Antibody variants against the KH-like domain of GTPase Der

The target is the KH-like domain of GTPase Der from Stenotrophomonas maltophilia, whose residues appear without a prefix: KTFTTSEVNKALEVAYETNPPPTIRGHVSKLRYVHPAGANPPTFIVHGTRLKELQESYKRYLENFFRKRFKLIGTPVSFIFREGT

The starting antibody Fv, our first reference, is numbered sequentially along its heavy (H:) and light (L:) chains: VH: QVQLQQSGPRLVRPSQTLSLTCAISGDSADLTTSIWSWIRQSPSRGLEWLGRTYYNEEWTNDYAVSVKSRITVNPDTSRNQFTLQLNSVTPEDTALYYCARGDLSLRSGEGTGIRYWGQGTLVTVSS VL: QSALTQPASVSGSPGQSITISCTGTSSVIRYFNYLNWYQQHPDKAPKVLLYEASERASGVSSRFSGSKSGNTASLTISGLQAEDQADYHCSSLLNPRTYVFGGGTKLTVL

The two are predicted to dock like this:
Amino acid sequence: KTFTTSEVNKALEVAYETNPPPTIRGHVSKLRYVHPAGANPPTFIVHGTRLKELQESYKRYLENFFRKRFKLIGTPVSFIFREGT
Amino acid sequence: QVQLQQSGPRLVRPSQTLSLTCAISGDSADLTTSIWSWIRQSPSRGLEWLGRTYYNEEWTNDYAVSVKSRITVNPDTSRNQFTLQLNSVTPEDTALYYCARGDLSLRSGEGTGIRYWGQGTLVTVSS
Amino acid sequence: QSALTQPASVSGSPGQSITISCTGTSSVIRYFNYLNWYQQHPDKAPKVLLYEASERASGVSSRFSGSKSGNTASLTISGLQAEDQADYHCSSLLNPRTYVFGGGTKLTVL
């Protein structure tokens, strides 16, 4: 399976709009964009700020959202979170 | 540019079902890429978010606790529209009803605000 | 009652600065960074002014600014103009998946 950058960004936007990360100790994580990076397993690279502060429960929420959206239930998916400029 | 056009009756009798339709036109043709909401407004309670629908493998609904037992929001992708049904209405359901679309864009910095609204439909619930 | 509380009305004269408050209960505090402000003129749908408490939506004048401290968010309108006379609403996520609005504030420009 291959994914377009457009469809994965739309998925991230819907996931964020429905359930954005809560504030943790005064820090606000921002998700900026995502792109596909591999197929075995399906891999998504999320870019943003303060991503090391994201809770593991939020990361699992994103994984589950994408797994459902792209019909990958039962398939391992990989998320890589990169902080950048 | 997206446009939301509402339709439906303006008078509903108590105990009946209020049904409204929101038709989408313009640049946003695919209902599966956005979040679709209903909001109402009355002088006594101000703006009240009622619920939403969005697609994630299947259509998912979230509803305000105050109406959860009576509300249904249904997408209709074939007609590019979505509907509100509110069962067992009372005069307290008299309000100006809006349909709306979220248009979050992480790249452009647009937030979680509700950016696109229909024209509003005043629904009176009265004998 | 609403998890977001606003004053019912505020007033000001042209050229003044005014501030409208929006105070949240503990149920909204975790999502207060996603607070929005809307402007609503008579017979019109609301229009988003600010998101994330302080970020201006596209096309919104720099006369509108926002801040937050603790459980209170503030919308400030500087250089008040006649066309600013409108209702102003704040909104926030109550929980993931649900939204709440404040009761609204009527701004009168004298």

Every structure and outcome here is a computational prediction, with no laboratory measurement behind it.

1. We begin with H:Arg107 to Tyr, in CDR-H3, where the arginine only grazes target residues Asn9, Glu13 and Arg32. The result is a large predicted loss. The variant cannot be placed reliably on the target, and the arginine's faint contacts do not explain so strong an effect.

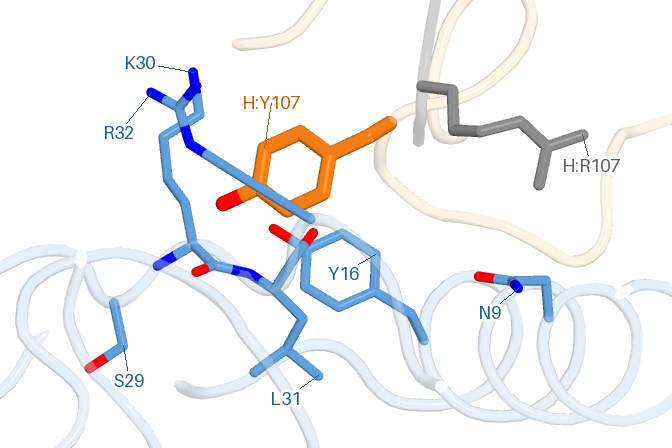
H:Arg107 to Tyr is overlaid on the reference pose near Asn9, Tyr16 and Arg32, with the old side chain gray, the new one orange and target residues blue. Here and below, any dashes link polar atoms that lie close in one sampled model; some don't hold up in repeat predictions, and the text doesn't count them.

2. L:Tyr31 to Ile replaces a CDR-L1 ring that rests against Pro22. This variant is expected to be a weaker binder, and its pose is uncertain. Aromatic rings stack well on proline, a fit that branched isoleucine may not reproduce.

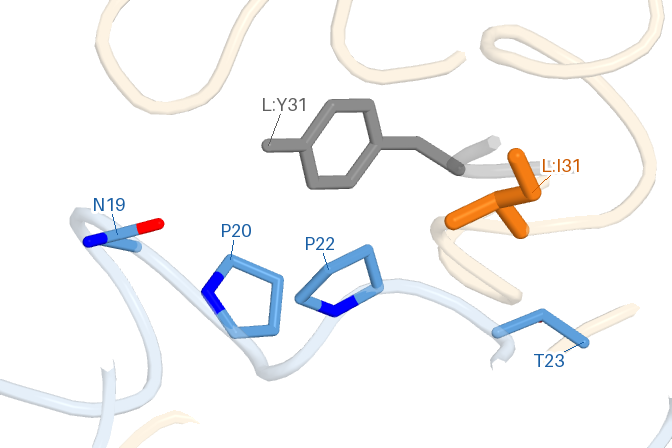
L:Tyr31 to Ile is overlaid on the reference pose near Pro20, Pro22 and Thr23.

3. H:Thr112 to Pro alters a CDR-H3 residue with no lasting target contact. A large predicted gain makes this the reference. The proline packs against Tyr16, Glu17 and Pro20, while H:Asp103 gains a salt bridge to Lys10 and H:Glu110 a backbone hydrogen bond with Lys30. Proline probably both supplies a nonpolar surface and stiffens the loop in a useful shape.

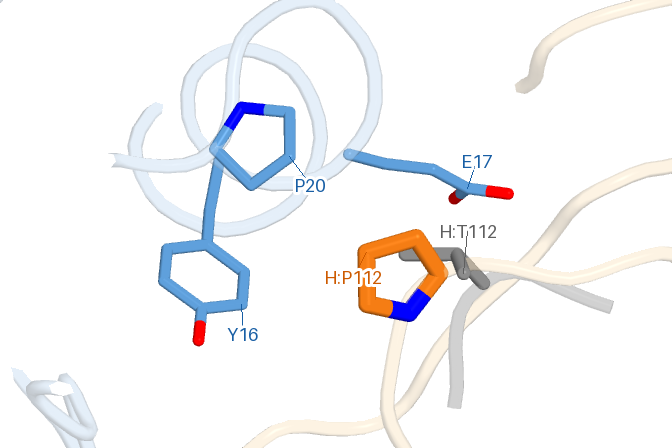
H:Thr112 to Pro is shown with Tyr16, Glu17 and Pro20.

4. H:Ile35 to Val shortens a CDR-H1 side chain lying against Val14, Glu17 and Thr18. The variant is expected to be a stronger binder and becomes the reference. Valine keeps the Glu17 and Thr18 contacts but no longer reaches Val14, so the smaller residue may simply sit more comfortably against this helix.

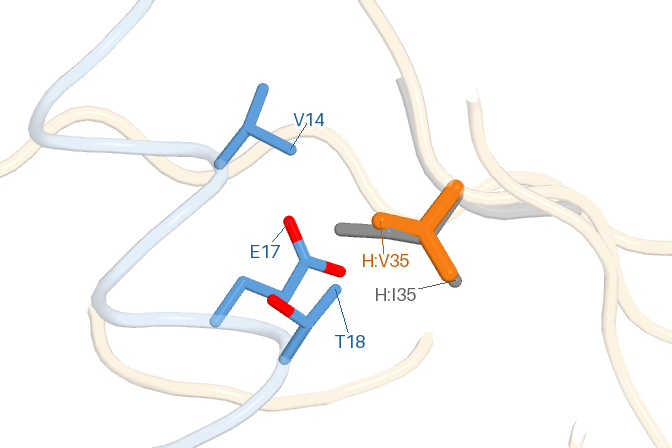
H:Ile35 to Val is shown with Val14, Glu17 and Thr18.

5. This variant combines H:Leu106 to Gly, H:Gly109 to Asn and L:Leu93 to Asn. In CDR-H3, H:Leu106 nestles among Leu12, Glu13, Tyr16, Leu31 and Arg32, and H:Gly109 makes a backbone hydrogen bond with Lys30; in CDR-L3, L:Leu93 touches Pro20. The predicted loss is large, and no dependable pose emerges. Removing the leucine between helix and strand is a plausible cause, but the substitutions are not separated here.

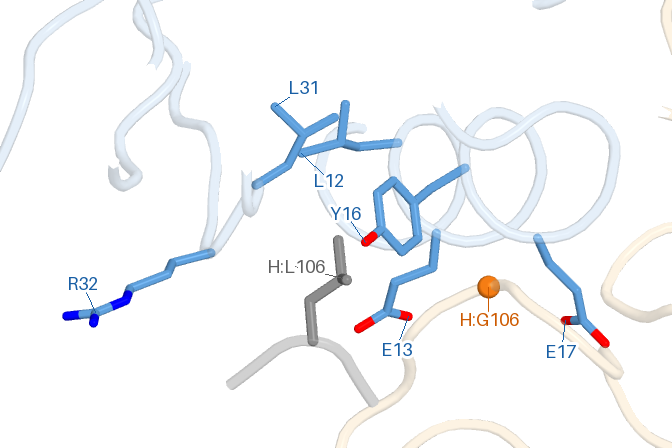
H:Leu106 to Gly is overlaid on the reference pose among Leu12, Glu13, Tyr16, Leu31 and Arg32.

6. Next comes H:Arg107 to Phe, with the arginine now lying against Tyr33. A much weaker binder is expected, with no clear placement on the target. Both aromatic replacements fare poorly, suggesting that arginine's charge or flexibility matters.

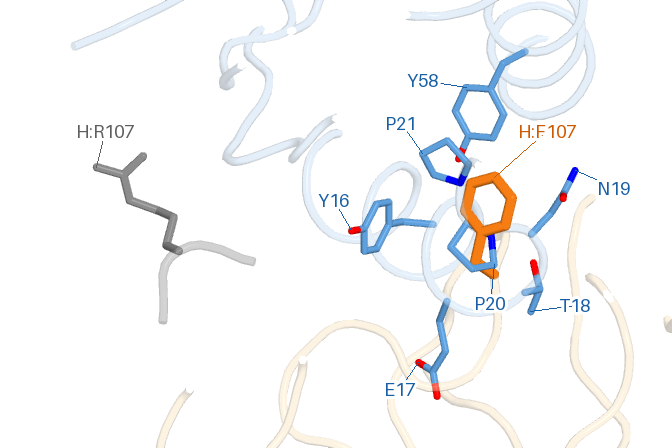
H:Arg107 to Phe is overlaid on the reference pose, with Tyr16, Glu17, Pro20 and Tyr58 drawn.

7. H:Pro112 to Asp accompanies L:Tyr31 to Trp and L:Arg97 to Ser. The proline contacts Tyr16, Glu17 and Pro20, the tyrosine meets Pro22, and the arginine brushes Thr18. Together the substitutions bring a large predicted loss and leave the pose unresolved. Aspartate beside Glu17 could be repelled, although either light-chain change may contribute.

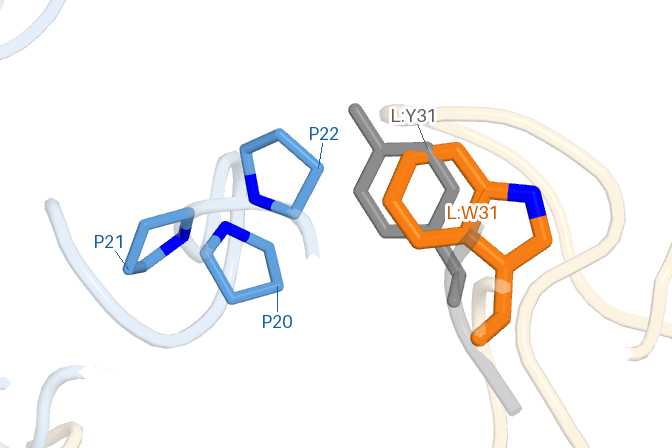
L:Tyr31 to Trp is overlaid on the reference pose beside Pro20, Pro21 and Pro22.

8. Consider H:Thr33 to Tyr, H:Val35 to Asn and L:Tyr34 to Ile. H:Thr33 touches Lys10, H:Val35 meets Glu17 and Thr18, and L:Tyr34 covers Pro20 and Pro21, hydrogen bonding to the latter's backbone. This variant is expected to bind far more weakly. Without a trustworthy pose the cause stays open, though isoleucine offers neither the ring nor the hydroxyl that suit these prolines.

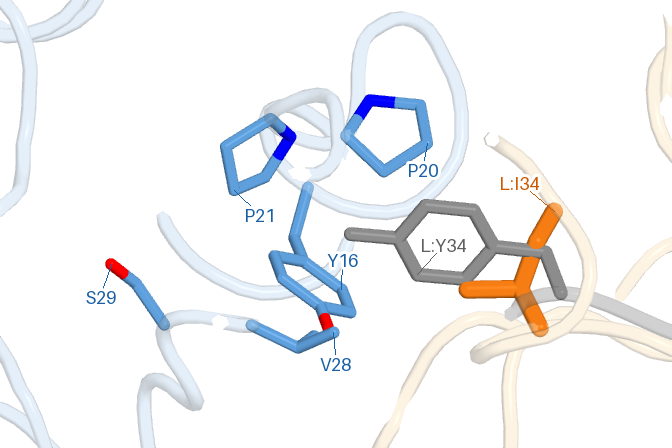
L:Tyr34 to Ile is overlaid on the reference pose near Tyr16, Pro20, Pro21 and Val28.

9. H:Asp103 to Gly comes with L:Phe32 to Ile and L:Leu93 to Arg. The aspartate pairs with Lys10, the phenylalanine has no persistent contact, and the leucine touches Pro20. The outcome is a predicted gain, and all three enter the reference. H:Gly103 and H:Gly113 now make backbone hydrogen bonds with Glu17. L:Arg93 retains Pro20, forms a salt bridge with Glu17 and bonds to the backbone of Glu17 and Thr18, while L:Ile32 stays unengaged. Nearby, H:Tyr54 reaches Val14, and H:Leu106 trades Leu31 for Asn9. Better enclosure of Glu17 may explain the combined effect.

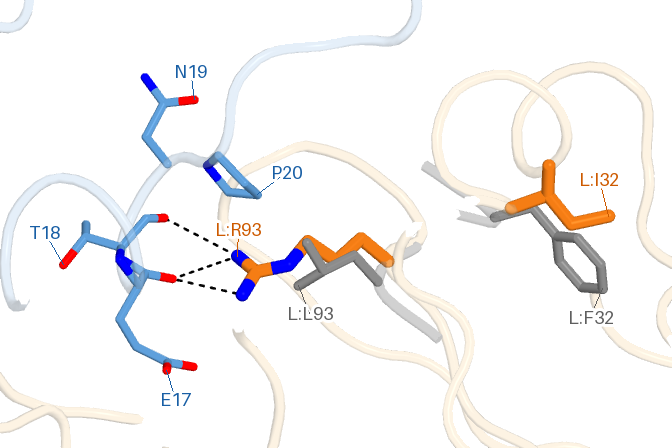
L:Leu93 to Arg and L:Phe32 to Ile are shown with Glu17, Thr18, Asn19 and Pro20.

10. Here we have H:Ser34 to Leu, H:Leu106 to His and L:Tyr34 to Ala. The serine skims Val14, the leucine sits among Asn9, Leu12, Glu13, Tyr16 and Arg32, and the tyrosine covers Pro20, Pro21 and Val28. A large loss is predicted. H:Leu34 still skims Val14, but the histidine only brushes Arg32, the alanine loses touch with the target, and H:Gly103 and H:Leu104 give up their bonds to Glu17. Stripping packing from both chains at once is the likely cost.

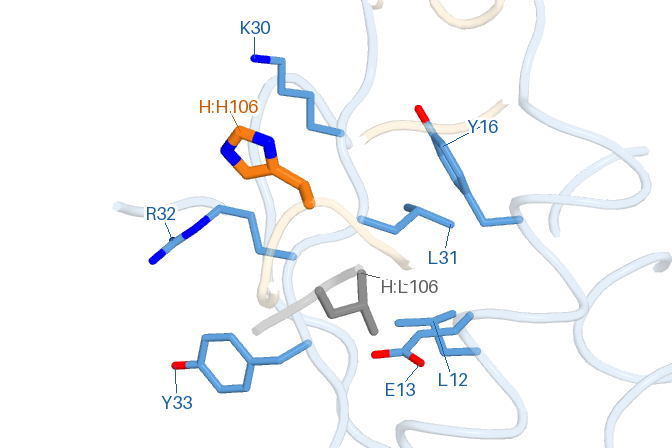
H:Leu106 to His is shown with Leu12, Glu13, Tyr16 and Arg32.

11. H:Gly103 to Asp restores the original residue where the glycine backbone bonds to Glu17. This substitution alone gives a large predicted loss. The aspartate finds no stable partner, and Glu17 also loses its hydrogen bond with H:Leu104 and its salt bridge with L:Arg93. Glycine therefore matters in this setting, probably because it lets the loop approach Glu17 without bulk or like charge.

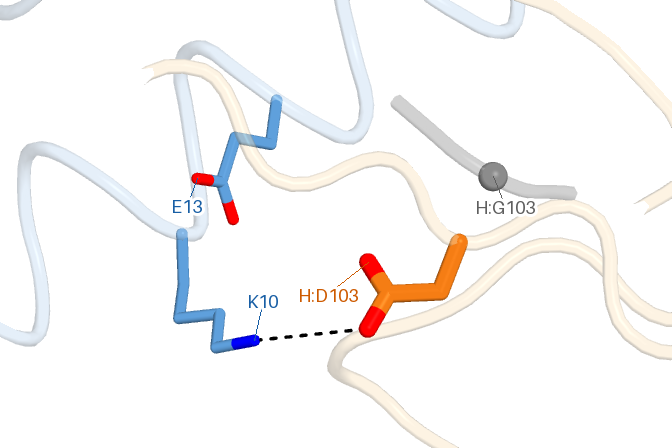
H:Gly103 to Asp is shown near Lys10 and Glu13, with the reference antibody overlaid on the variant's pose.

12. H:Thr33 to Asp puts a charge on the CDR-H1 residue resting against Lys10. Predicted binding is essentially unchanged, so the reference stands. The aspartate forms salt bridges with Lys10 and Arg69, while H:Asn56 loses its hydrogen bond to the Phe65 backbone. That loss, or the cost of pulling water from the charges, may offset the new pairing.

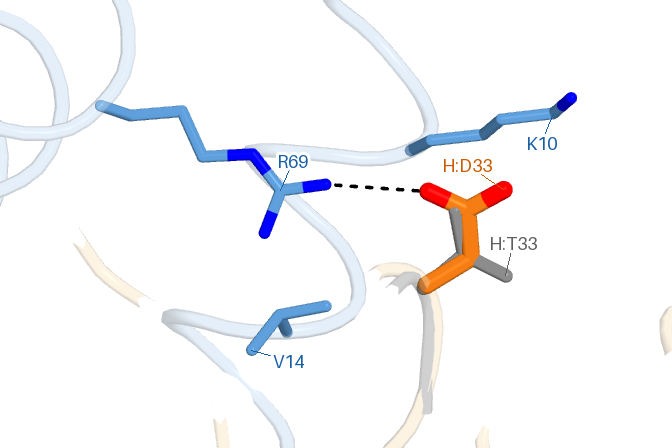
H:Thr33 to Asp is shown with Lys10, Val14 and Arg69.

13. H:Thr33 to Val swaps a hydroxyl for a methyl at the same Lys10 contact. Neither gain nor loss is predicted, and threonine stays. Valine preserves the packing, which suggests the hydroxyl is dispensable.

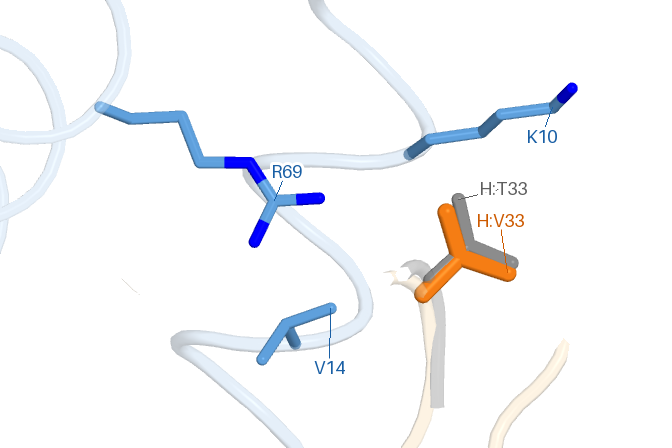
H:Thr33 to Val is shown with Lys10, Val14 and Arg69.

14. L:Arg93 to Asn removes the side chain engaging Glu17, Thr18 and Pro20. The variant is expected to bind about equally well, and arginine is retained. Asparagine merely grazes Pro20, but L:Tyr31 now packs there and L:Tyr99 bonds to the Glu17 backbone. These neighbors may compensate, making the arginine less important than its contacts imply.

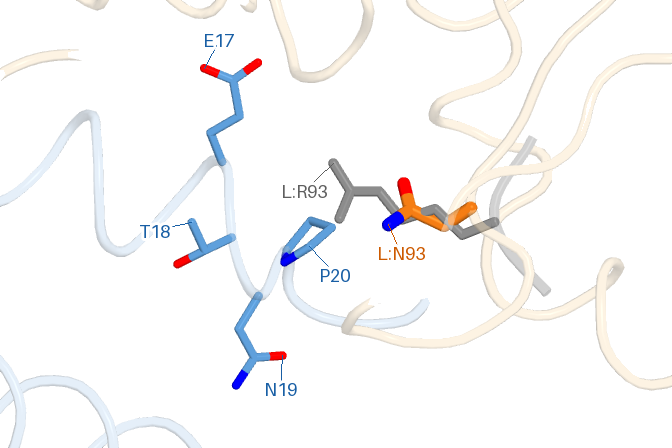
L:Arg93 to Asn is shown with Glu17, Thr18, Asn19 and Pro20.

15. H:Glu57 to Trp enlarges a CDR-H2 residue lying against Lys68. The prediction hardly moves, and the substitution is not kept. Tryptophan spans Lys68 and Lys71, while Lys68 gains packing from H:Asn56 and a salt bridge with H:Glu58. Contacts with flexible lysines may be worth little here.

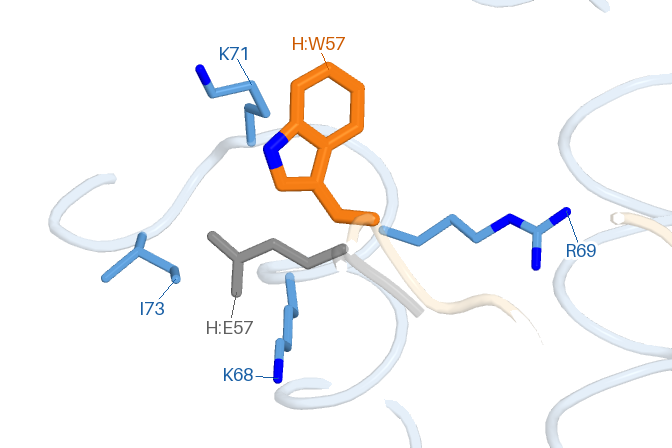
H:Glu57 to Trp is shown with Lys68, Arg69, Lys71 and Ile73.

16. L:Arg30 to Asn changes a CDR-L1 residue that bonds to Thr23 through the backbone. Expected binding stays level, leaving the reference in place. Asparagine keeps that interaction and adds a bond between the two backbones, so side-chain identity appears secondary.

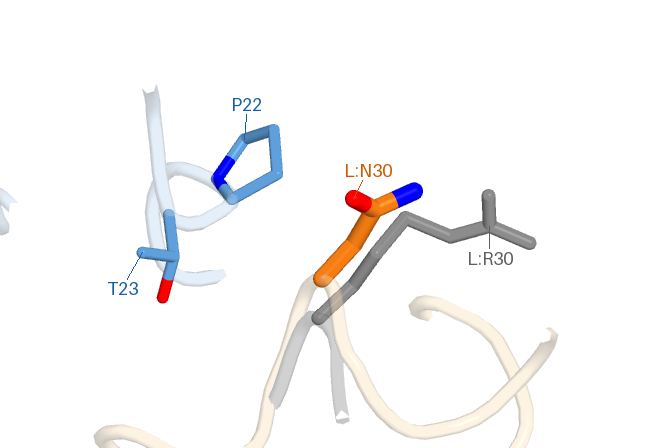
L:Arg30 to Asn is shown with Pro22 and Thr23.

17. H:Val35 to Tyr joins H:Pro112 to Asn and L:Asn33 to Tyr. The valine touches Glu17, the proline Glu17 and Pro20, and the asparagine bonds to Thr23 while resting on Val28. A much weaker binder is expected. The tyrosines keep the Glu17 and Val28 packing, but the Thr23 bond disappears and H:Asn112 only skims Glu17. H:Arg52 trades its Thr18 bond for a Glu17 salt bridge, H:Thr32 loses its bond to Arg69, and H:Thr33 leaves Lys10. This suggests a shifted interface, which cannot be assigned to one substitution.

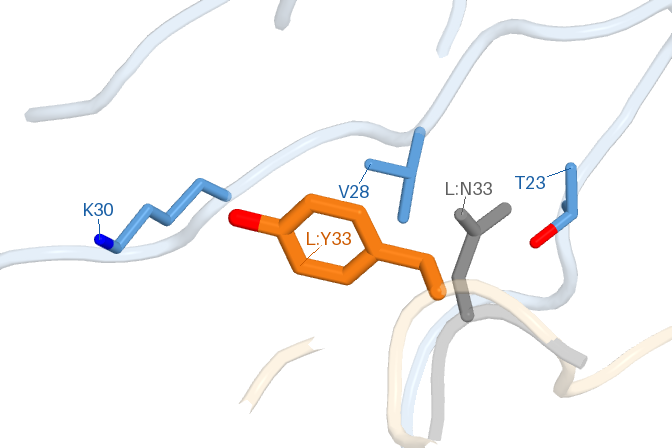
L:Asn33 to Tyr is shown with Thr23, Val28 and Lys30.

The best design overall is variant 9, which is expected to be a much stronger binder than the start. It carries H:Ile35 to Val, H:Asp103 to Gly, H:Thr112 to Pro, L:Phe32 to Ile and L:Leu93 to Arg: VH: QVQLQQSGPRLVRPSQTLSLTCAISGDSADLTTSVWSWIRQSPSRGLEWLGRTYYNEEWTNDYAVSVKSRITVNPDTSRNQFTLQLNSVTPEDTALYYCARGGLSLRSGEGPGIRYWGQGTLVTVSS VL: QSALTQPASVSGSPGQSITISCTGTSSVIRYINYLNWYQQHPDKAPKVLLYEASERASGVSSRFSGSKSGNTASLTISGLQAEDQADYHCSSRLNPRTYVFGGGTKLTVL

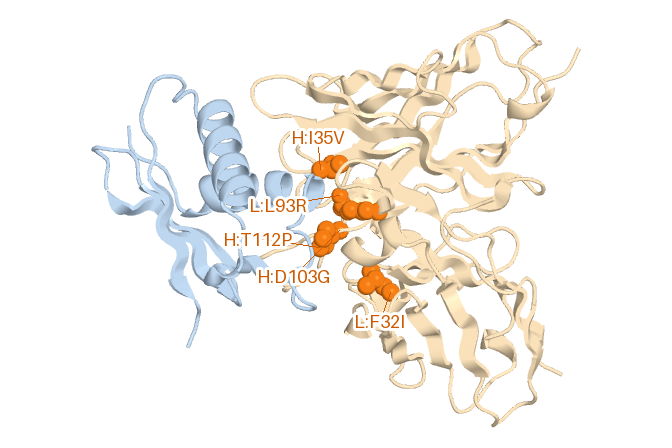
The whole final complex is shown with the target pale blue, the antibody pale orange and side chains that differ from the start as orange spheres.

The predictions favor a binder that fits closely around the target helix bearing Glu13, Tyr16 and Glu17, and the proline-rich loop after it. Single substitutions support proline at H:112 against Glu17 and Pro20, glycine at H:103 to bring the backbone to Glu17, and compact valine at H:35. They also favor arginine over aromatics at H:107 and tyrosine over isoleucine at L:31. Leucine at H:106, between helix and strand, and tyrosine at L:34, over Pro20 and Pro21, look like anchors, although that evidence comes from combined substitutions.

Positions H:33, H:57, L:30 and L:93 tolerate the single replacements tried in the best design, and extra salt bridges around Lys10, Lys68 and Arg69 bring no predicted gain. The predictions argue against aspartate at H:103 and, less directly, against polar residues at H:112, bulk at H:35 and trimming either anchor.